Side chains at the interface between a nanobody and a Roadblock/LAMTOR2 protein

The target was a Roadblock/LAMTOR2 domain-containing protein from Nitrososphaerota, possibly a single domain of it. The binding site spanned helices, strands and their connecting loops.

Target sequence: MDFDKLFSDVLNLDPSIRYAAIQNNAGKIITGGFRENVVPILNDEDIQMMHYYASQRWQTRKNIEHKIGPAKYALAEYDKIKRISFPIDEKHLLMVTTEINSDHTNIIARVLELINNSKS

Starting nanobody sequence: QVQLVESGGGSVQAGGSLRLSCAASGSTSSIKIMGWFRQAPGKEREGVAALMRSIGRTYYANSVKGRFTVSLDNAKNTVYLQMNSLKPEDTALYYCAASETSYVGQGLNIEVDYWGQGTQVTVSA

Folding the sequences together gives this model.
């Protein structure tokens, strides 16, 4: 799977997407970045912690997948932004942040299609 | 084990154009991002433009967007910066930069692994 291509395709999906990155299970960023001219809200340390905690939260979701199936995505909506996590494979997560006024339902559907098309 | 050599700097009047080149040699297959930074006297070094090699995605500082273009010749391992509509405020020492990490943070915050020596650009009124 070409993670640089997936990152770029996700970032280009919608002008409301602020940031996309692919991380491993430990929260290490494999590839990613911000859309140009996005006004900073989080500094680099905040972003690093965001990725670390995202991996911890996703492990919790995996603990019950044998009973209810694998989680497809998780959305957290804040006052200022939305954060959406997607499993790519057993070892990788995609993290997406959007503007608060985004159509997250449409974005989620399109991101899931991109991930599925990238698997082969 | 990567060496970066810049060229193309010089003096030009405002409104003019220059093209910078940066040739990369050595273990270049590990490089994910190539780009340009600049430092004016008494100021902090700042990101100007960057390119993610695998997909050709480009990034620009707001101050140069629409005037500067970063491009890459993969066959020559050479990144270029075409600078048009130059202004006196573009006067700086321009550095080629390369990163082994495929991540571009806010404000072109890149974890730079290799720096060039720099090439001077001077824009007179």
């Amino acid at each position: 799977m070409d993670f640089d291509k997936l990152f770029s395709d996700v970032l280009n999906l919608d002008p409301s997407i602020r940031y996309a990155a692919i991380q491993n299970n430990a929260g290490k960023i494999i590839t990613g970045g911000f859309r140009e001219n996005v006004v900073p809200i989080l500094n680099d340390e905040d972003i690093q912690m965001m990725h670390y905690y995202a991996s911890q939260r996703w492990q919790t979701r995996k603990n019950i997948e044998h009973k209810i199936g694998p989680a497809k995505y998780a959305l957290a909506e804040y006052d200022k932004i939305k954060r959406i996590s997607f499993p790519i494979d057993e070892k990788h997560l995609l993290m997406v942040t959007t503007e608060i006024n985004s159509d997250h339902t449409n974005i989620i559907a399109r991101v899931l299609e991109l991930i599925n098309n990238s698997k082969s | 084990q990567v060496q970066l050599v810049e060229s193309g700097g010089g003096s030009v009047q405002a409104g003019g154009s220059l093209r910078l080149s940066c040739a990369a040699s050595g273990s270049t297959s590990s490089i994910k991002i190539m780009g340009w930074f600049r430092q004016a006297p008494g100021k902090e070094r700042e990101g100007v433009a960057a390119l993610m090699r695998s997909i050709g995605r480009t990034y620009y500082a707001n101050s140069v967007k629409g005037r500067f273009t970063v491009s890459l010749d993969n066959a020559k391992n050479t990144v270029y910066l075409q600078m048009n509509s130059l202004k006196p405020e573009d006067t700086a020492l321009y550095y080629c930069a390369a990163s082994e990490t495929s991540y571009v943070g806010q404000g072109l915050n890149i974890e730079v692994d290799y720096w060039g020596q720099g090439t001077q650009v001077t824009v007179s009124a």

Numbering runs sequentially along each chain, without an antibody scheme. All structures and outcomes were computed rather than measured, with each change judged by how a structure prediction model rated the interface.

The nanobody's CDR2 loop lay against the target helix bearing D4, F7 and N12. Its CDR3 loop ran along the target strand from T31 to F34 and reached P40 and D44. Each mutant was built from and compared with the best design so far, called the reference.

The first mutant was G105L+Q106E, in CDR3. G105 had grazed target F34, while Q106 rested against F34 and P40 and hydrogen-bonded to the L42 backbone. The pair was predicted to diminish binding sharply and was discarded. No reliable pose emerged, though leucine may have strained the loop, or glutamate may have been repelled by the target's nearby D44.

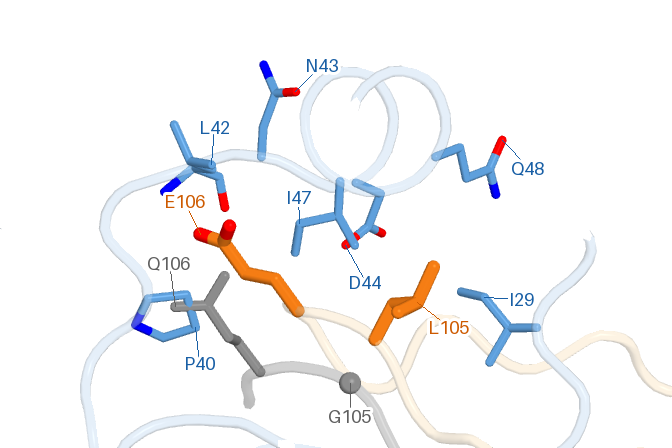
G105L+Q106E near target P40, L42 and D44, with old side chains gray, new ones orange and target residues blue. In every panel, a dashed line is a polar contact in that particular model; the text goes by what most predictions agree on, which may be fewer bonds.

S102R+Y103D changed the start of the CDR3 contact stretch. S102 had hydrogen-bonded to target D4 and, through its backbone, to T31 and G32, while Y103 lay against target Y19, I29, G32 and G33. This mutant came out far behind in the prediction and could not be placed with confidence. Arginine may have crowded the paired backbones, and aspartate would be costly to bury on a largely nonpolar patch.

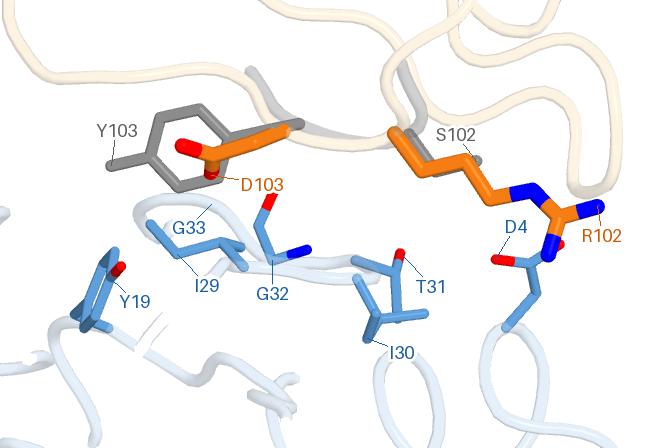
S102R+Y103D with target D4, Y19, I29 and T31.

S102H+G105L replaced the serine beside target T31 and the glycine near target F34. It was expected to be a much weaker binder, and its pose was uncertain. Both substitutions added bulk where CDR3 approached the strand, so a shortage of room was plausible.

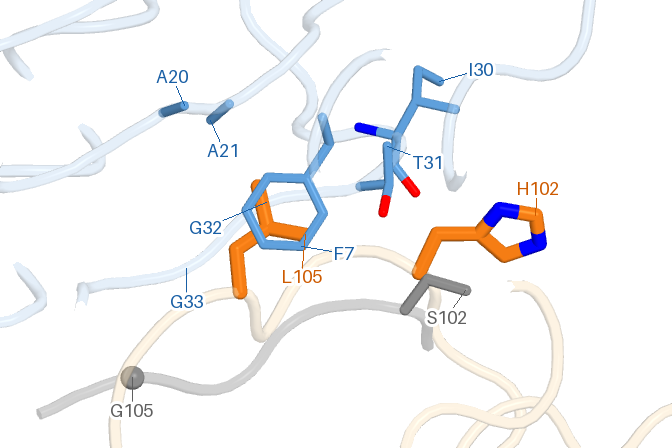
S102H+G105L laid onto the reference pose, beside target F7 and I30 to G33.

In Y103T+Q106F, the tyrosine covering target Y19 and I29 became threonine, and the glutamine beside target F34 and P40 became phenylalanine. The result was far inferior by the score, with no dependable pose. Threonine probably covered too little surface, while a rigid ring at 106 may have been hard to accommodate.

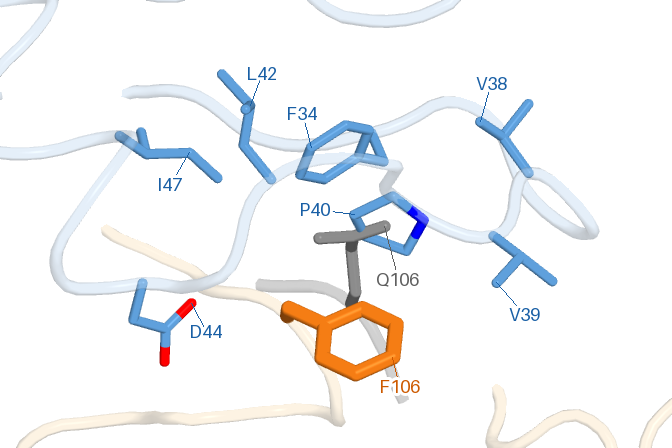
Q106F among target F34, P40, L42 and D44.

Y59K+Y103L altered the same tyrosine along with Y59 of CDR2, which had brushed target F7, F34 and E36. Predicted binding was greatly diminished, and the nanobody found no convincing placement. Leucine is nonpolar but lacks a flat face to lay over the target's glycines, although the new lysine could also have been responsible.

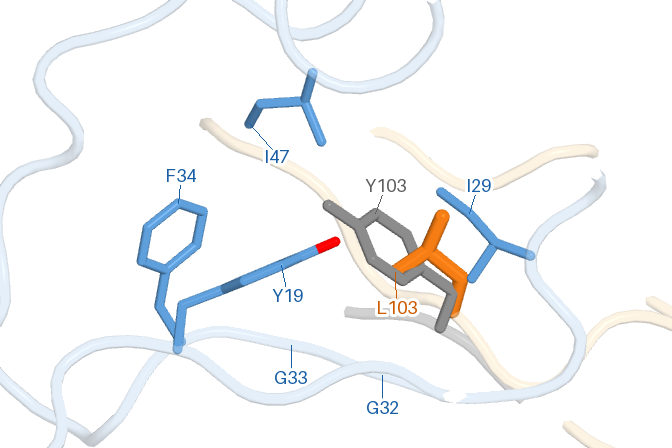
Y103L beside target Y19, I29, G32 and G33.

R57F+Q106V removed a CDR2 arginine that hydrogen-bonded to target N12 and the glutamine that reached the target's L42 backbone. This mutant was expected to be a stronger binder and became the reference. F57 settled against target F7, S8 and L11. V106 kept contact with target F34 and P40, added N43 and D44, and made a backbone hydrogen bond to D44. Better packing in either loop may have outweighed the lost polar contacts, including a salt bridge from framework K65 to target E36.

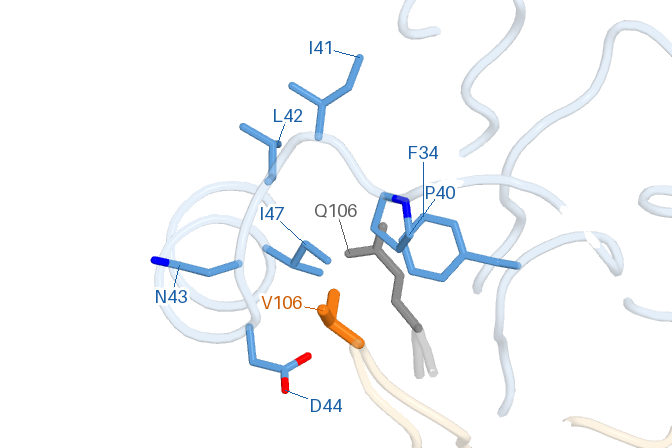
Q106V with target F34, P40, N43 and D44.

M52R changed only the CDR2 methionine lying against target F7. It was expected to reduce affinity. Arginine still touched F7 and added a hydrogen bond to the target's G32 backbone, but that probably did not repay the cost of taking a charged group out of water.

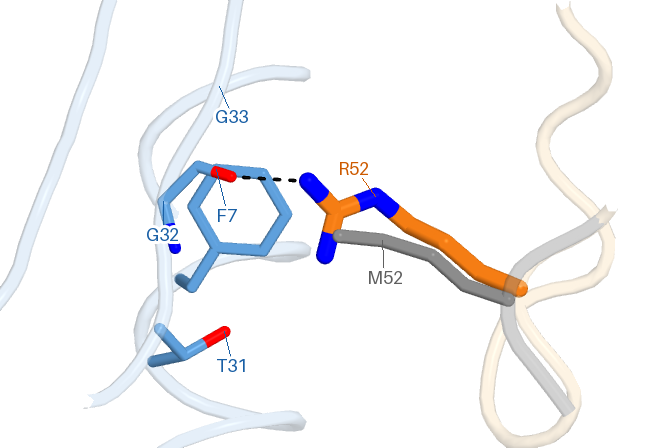
M52R beside target F7 and G32.

F57V+N109H replaced the ring on target F7, S8 and L11 and a CDR3 asparagine hydrogen-bonded to target D44. The pair came out behind in the prediction. V57 touched target E36 instead of the helix, and H109 only skimmed D44, so either loss could explain the decline.

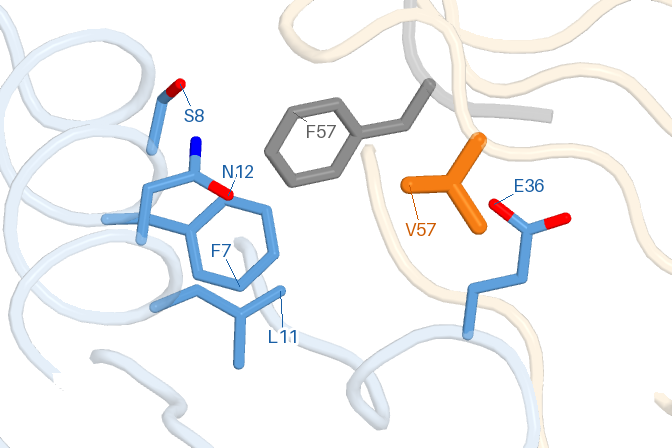
F57V with target F7, S8, L11 and E36.

Y103F removed just the hydroxyl from the ring on target Y19, I29, G32 and G33. The mutant was inferior by the score. Phenylalanine kept the same partners, so the contacts did not explain the result. The hydroxyl apparently contributed something beyond ring packing.

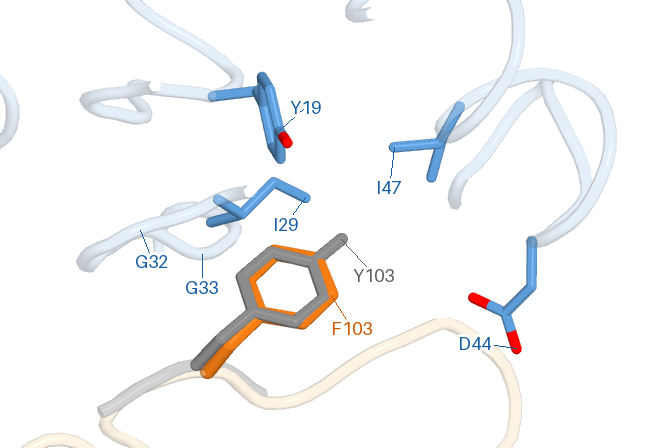
Y103F among target Y19, I29, G32 and D44.

F57K+G105S put lysine in place of the ring on the target helix, and serine in place of a glycine that now lay at the edge of target D44. It was expected to reduce affinity greatly. S105 hydrogen-bonded to D44, but K57 found no lasting partner, and binder I55, S102 and V106 lost interactions with target F7, T31 and N43, respectively. Both loops seemed to have loosened.

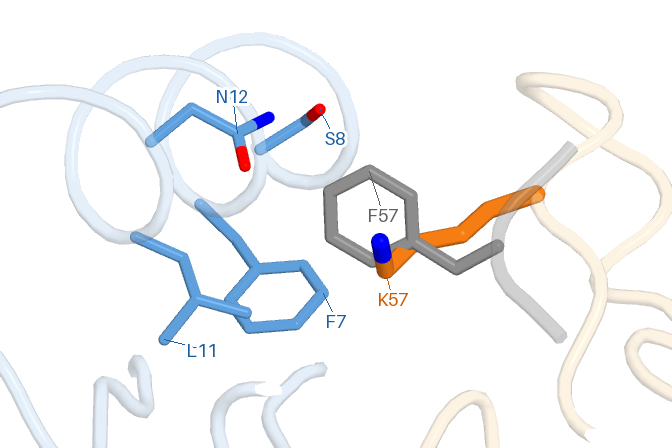
F57K beside target F7, S8, L11 and N12.

Y59N+Y103F again removed the hydroxyl at 103 and also shortened Y59, which lightly touched target F7, G33 and F34. A weaker binder was expected. N59 hydrogen-bonded to the F34 backbone and binder K65 met target E36, but S102 lost a hydrogen bond to target T31. Since Y103F had already fallen behind alone, the effect of Y59N remained unclear.

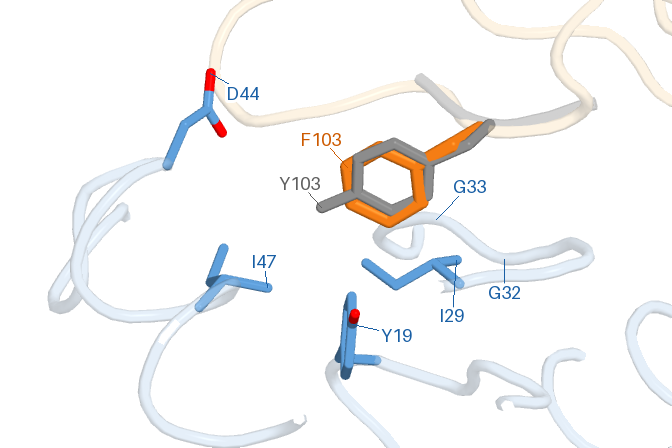
Y103F with target Y19, I29, G33 and I47.

F57V+Y103H changed both the ring on the target helix and the ring over target Y19 and I29. The mutant fell far behind in the prediction, with no trustworthy pose. Reducing nonpolar contact in both loops at once may have left too little to anchor the nanobody.

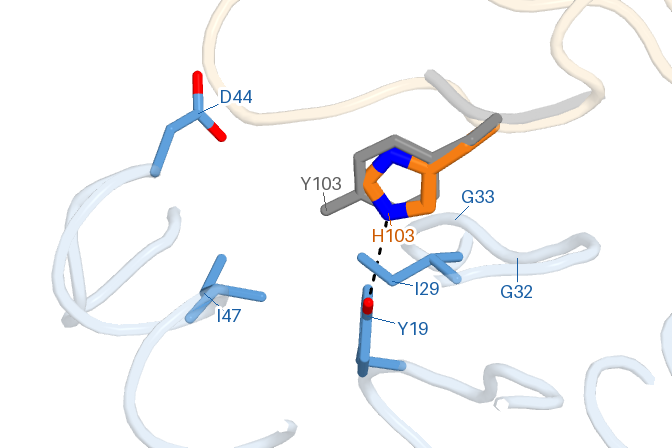
Y103H near target Y19, I29, G32 and G33.

S102V+G105S replaced the serine hydrogen-bonded to target D4 and T31 and the glycine bordering target D44. These substitutions were predicted to diminish binding severely, and the placement was again unreliable. Valine cannot supply serine's side-chain hydrogen bonds, and serine at 105 may have restricted the loop's shape.

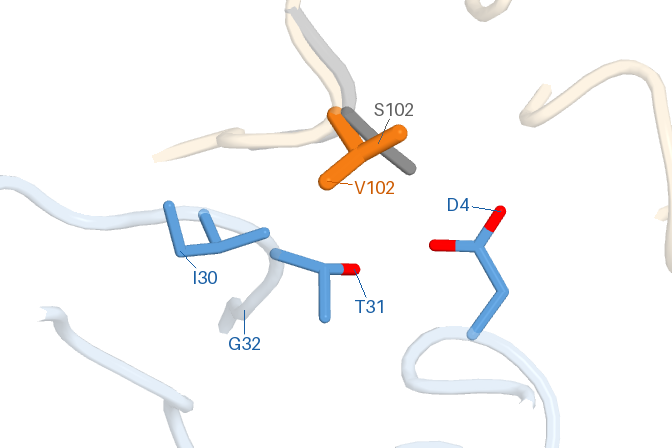
S102V laid onto the reference pose, with target D4, T31 and G32.

F57N+Y59I lay wholly in CDR2, where F57 covered target F7, S8 and L11 and Y59 brushed F7, G33 and F34. It was inferior by the score. N57 scarcely reached L11, and I59 made no consistent contact. Like valine and lysine before it, asparagine seemed unable to replace the ring's packing.

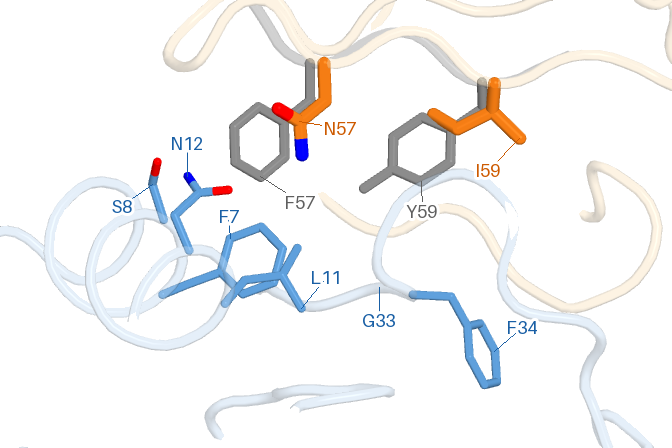
F57N+Y59I with target F7, L11, G33 and F34.

T101V+G107N changed two CDR3 residues that had no persistent contact with the target. The pair was predicted to boost binding and was carried forward as the reference. V101 just reached target I30, and N107 still had no regular partner. In CDR2, I55 gained contact with target L11, and F57 with R35 and E36. The direct contacts explained little, so the benefit may have come from a change in loop shape or seating.

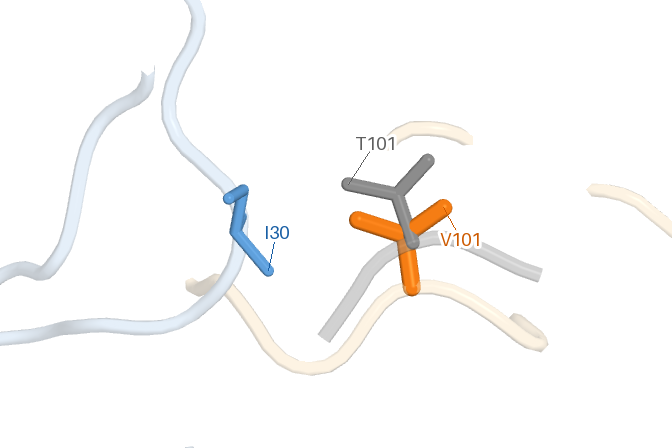
T101V beside target I30.

K32Y+S54N altered two neighbors of target D4: K32 of CDR1 formed a salt bridge with it, and S54 of CDR2 rested against it. The mutant was expected to be a weaker binder. N54 hydrogen-bonded to D4, but Y32 hardly touched it, and F57 shifted from target R35 and E36 toward F7 and S8. A neutral hydrogen bond was probably a poor exchange for the charge pair.

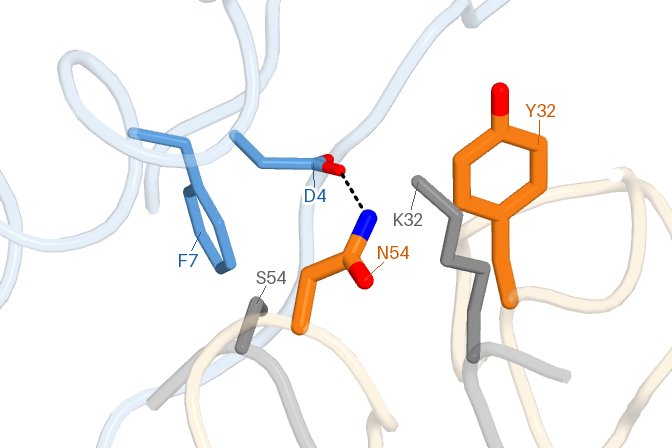
K32Y+S54N with target D4 and F7.

V106A trimmed the valine lying among target F34, P40, N43 and D44. It was expected to enhance affinity, and the mutant became the reference. Alanine gave up packing with F34 and D44 but kept P40, N43 and the backbone hydrogen bond to D44. Binder V104 regained a backbone hydrogen bond with target G32, suggesting that the smaller side chain let CDR3 sit better along the strand.

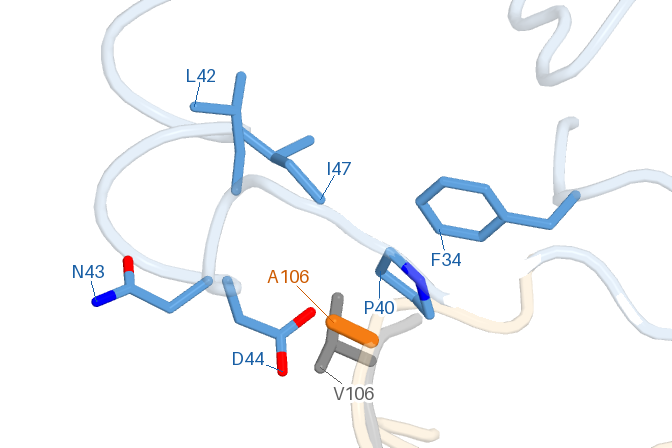
V106A among target F34, P40, N43 and D44.

M52R+N109T replaced the methionine on target F7 and the asparagine bonded to target D44. It came out far behind in the prediction. R52 again touched F7 and bonded to the G32 backbone, and T109 preserved the D44 contacts. Binder S102 and Y103 gained contacts on the strand, but I55 lost target L11 and N12. Burying arginine was again a likely cost, though a contribution from threonine could not be excluded.

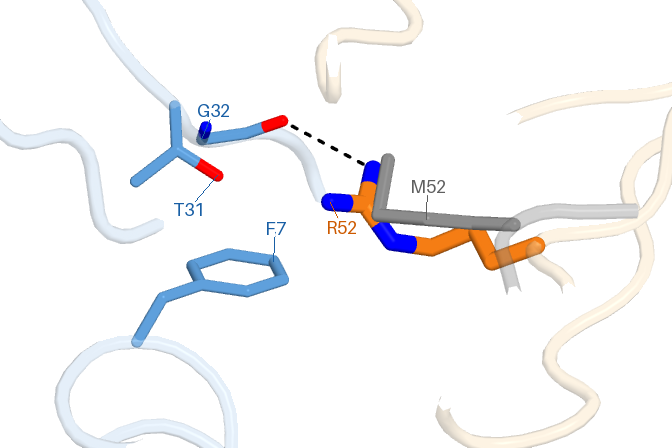
M52R with target F7, T31 and G32.

The best design overall carried R57F+T101V+Q106A+G107N. It was expected to be a much stronger binder than the starting nanobody, and its interface was predicted with confidence.

Final sequence: QVQLVESGGGSVQAGGSLRLSCAASGSTSSIKIMGWFRQAPGKEREGVAALMRSIGFTYYANSVKGRFTVSLDNAKNTVYLQMNSLKPEDTALYYCAASEVSYVGANLNIEVDYWGQGTQVTVSA

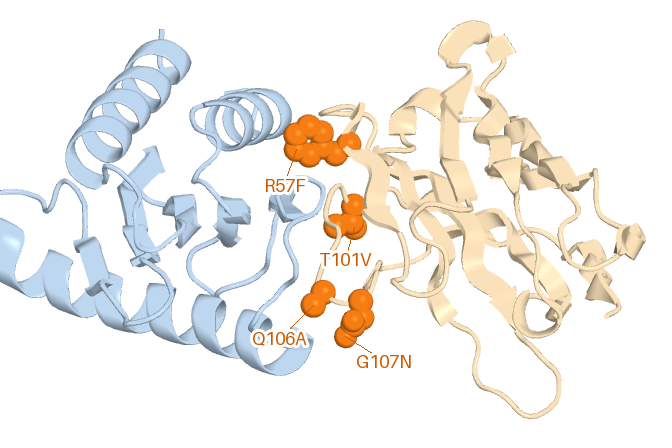
The final complex, with the target pale blue, the binder pale orange and side chains that differ from the start as orange spheres.

Against this target, the predictions favored a CDR3 whose backbone paired with target G32 through binder S102 and V104, with tyrosine at 103 covering target Y19 and I29. They preferred a small nonpolar residue at 106 beside target P40, with alanine ahead of valine, and retained asparagine at 109 as a partner for target D44. Binder V101 and N107 helped as a pair, with their separate roles unresolved. Along the target helix, the favored arrangement was nonpolar packing by binder M52, I55 and F57 around target F7 and L11, with binder K32 supplying a positive charge for D4.

The clearest things to avoid in the binder were arginine at 52 and replacement of Y103, even by phenylalanine. Mutants that enlarged S102 or G105, or replaced K32, F57, Y59 or N109, also fell behind, though always with a second substitution present. Overall, the predictions favored preserving close backbone fit and nonpolar packing over trading them for new side-chain hydrogen bonds.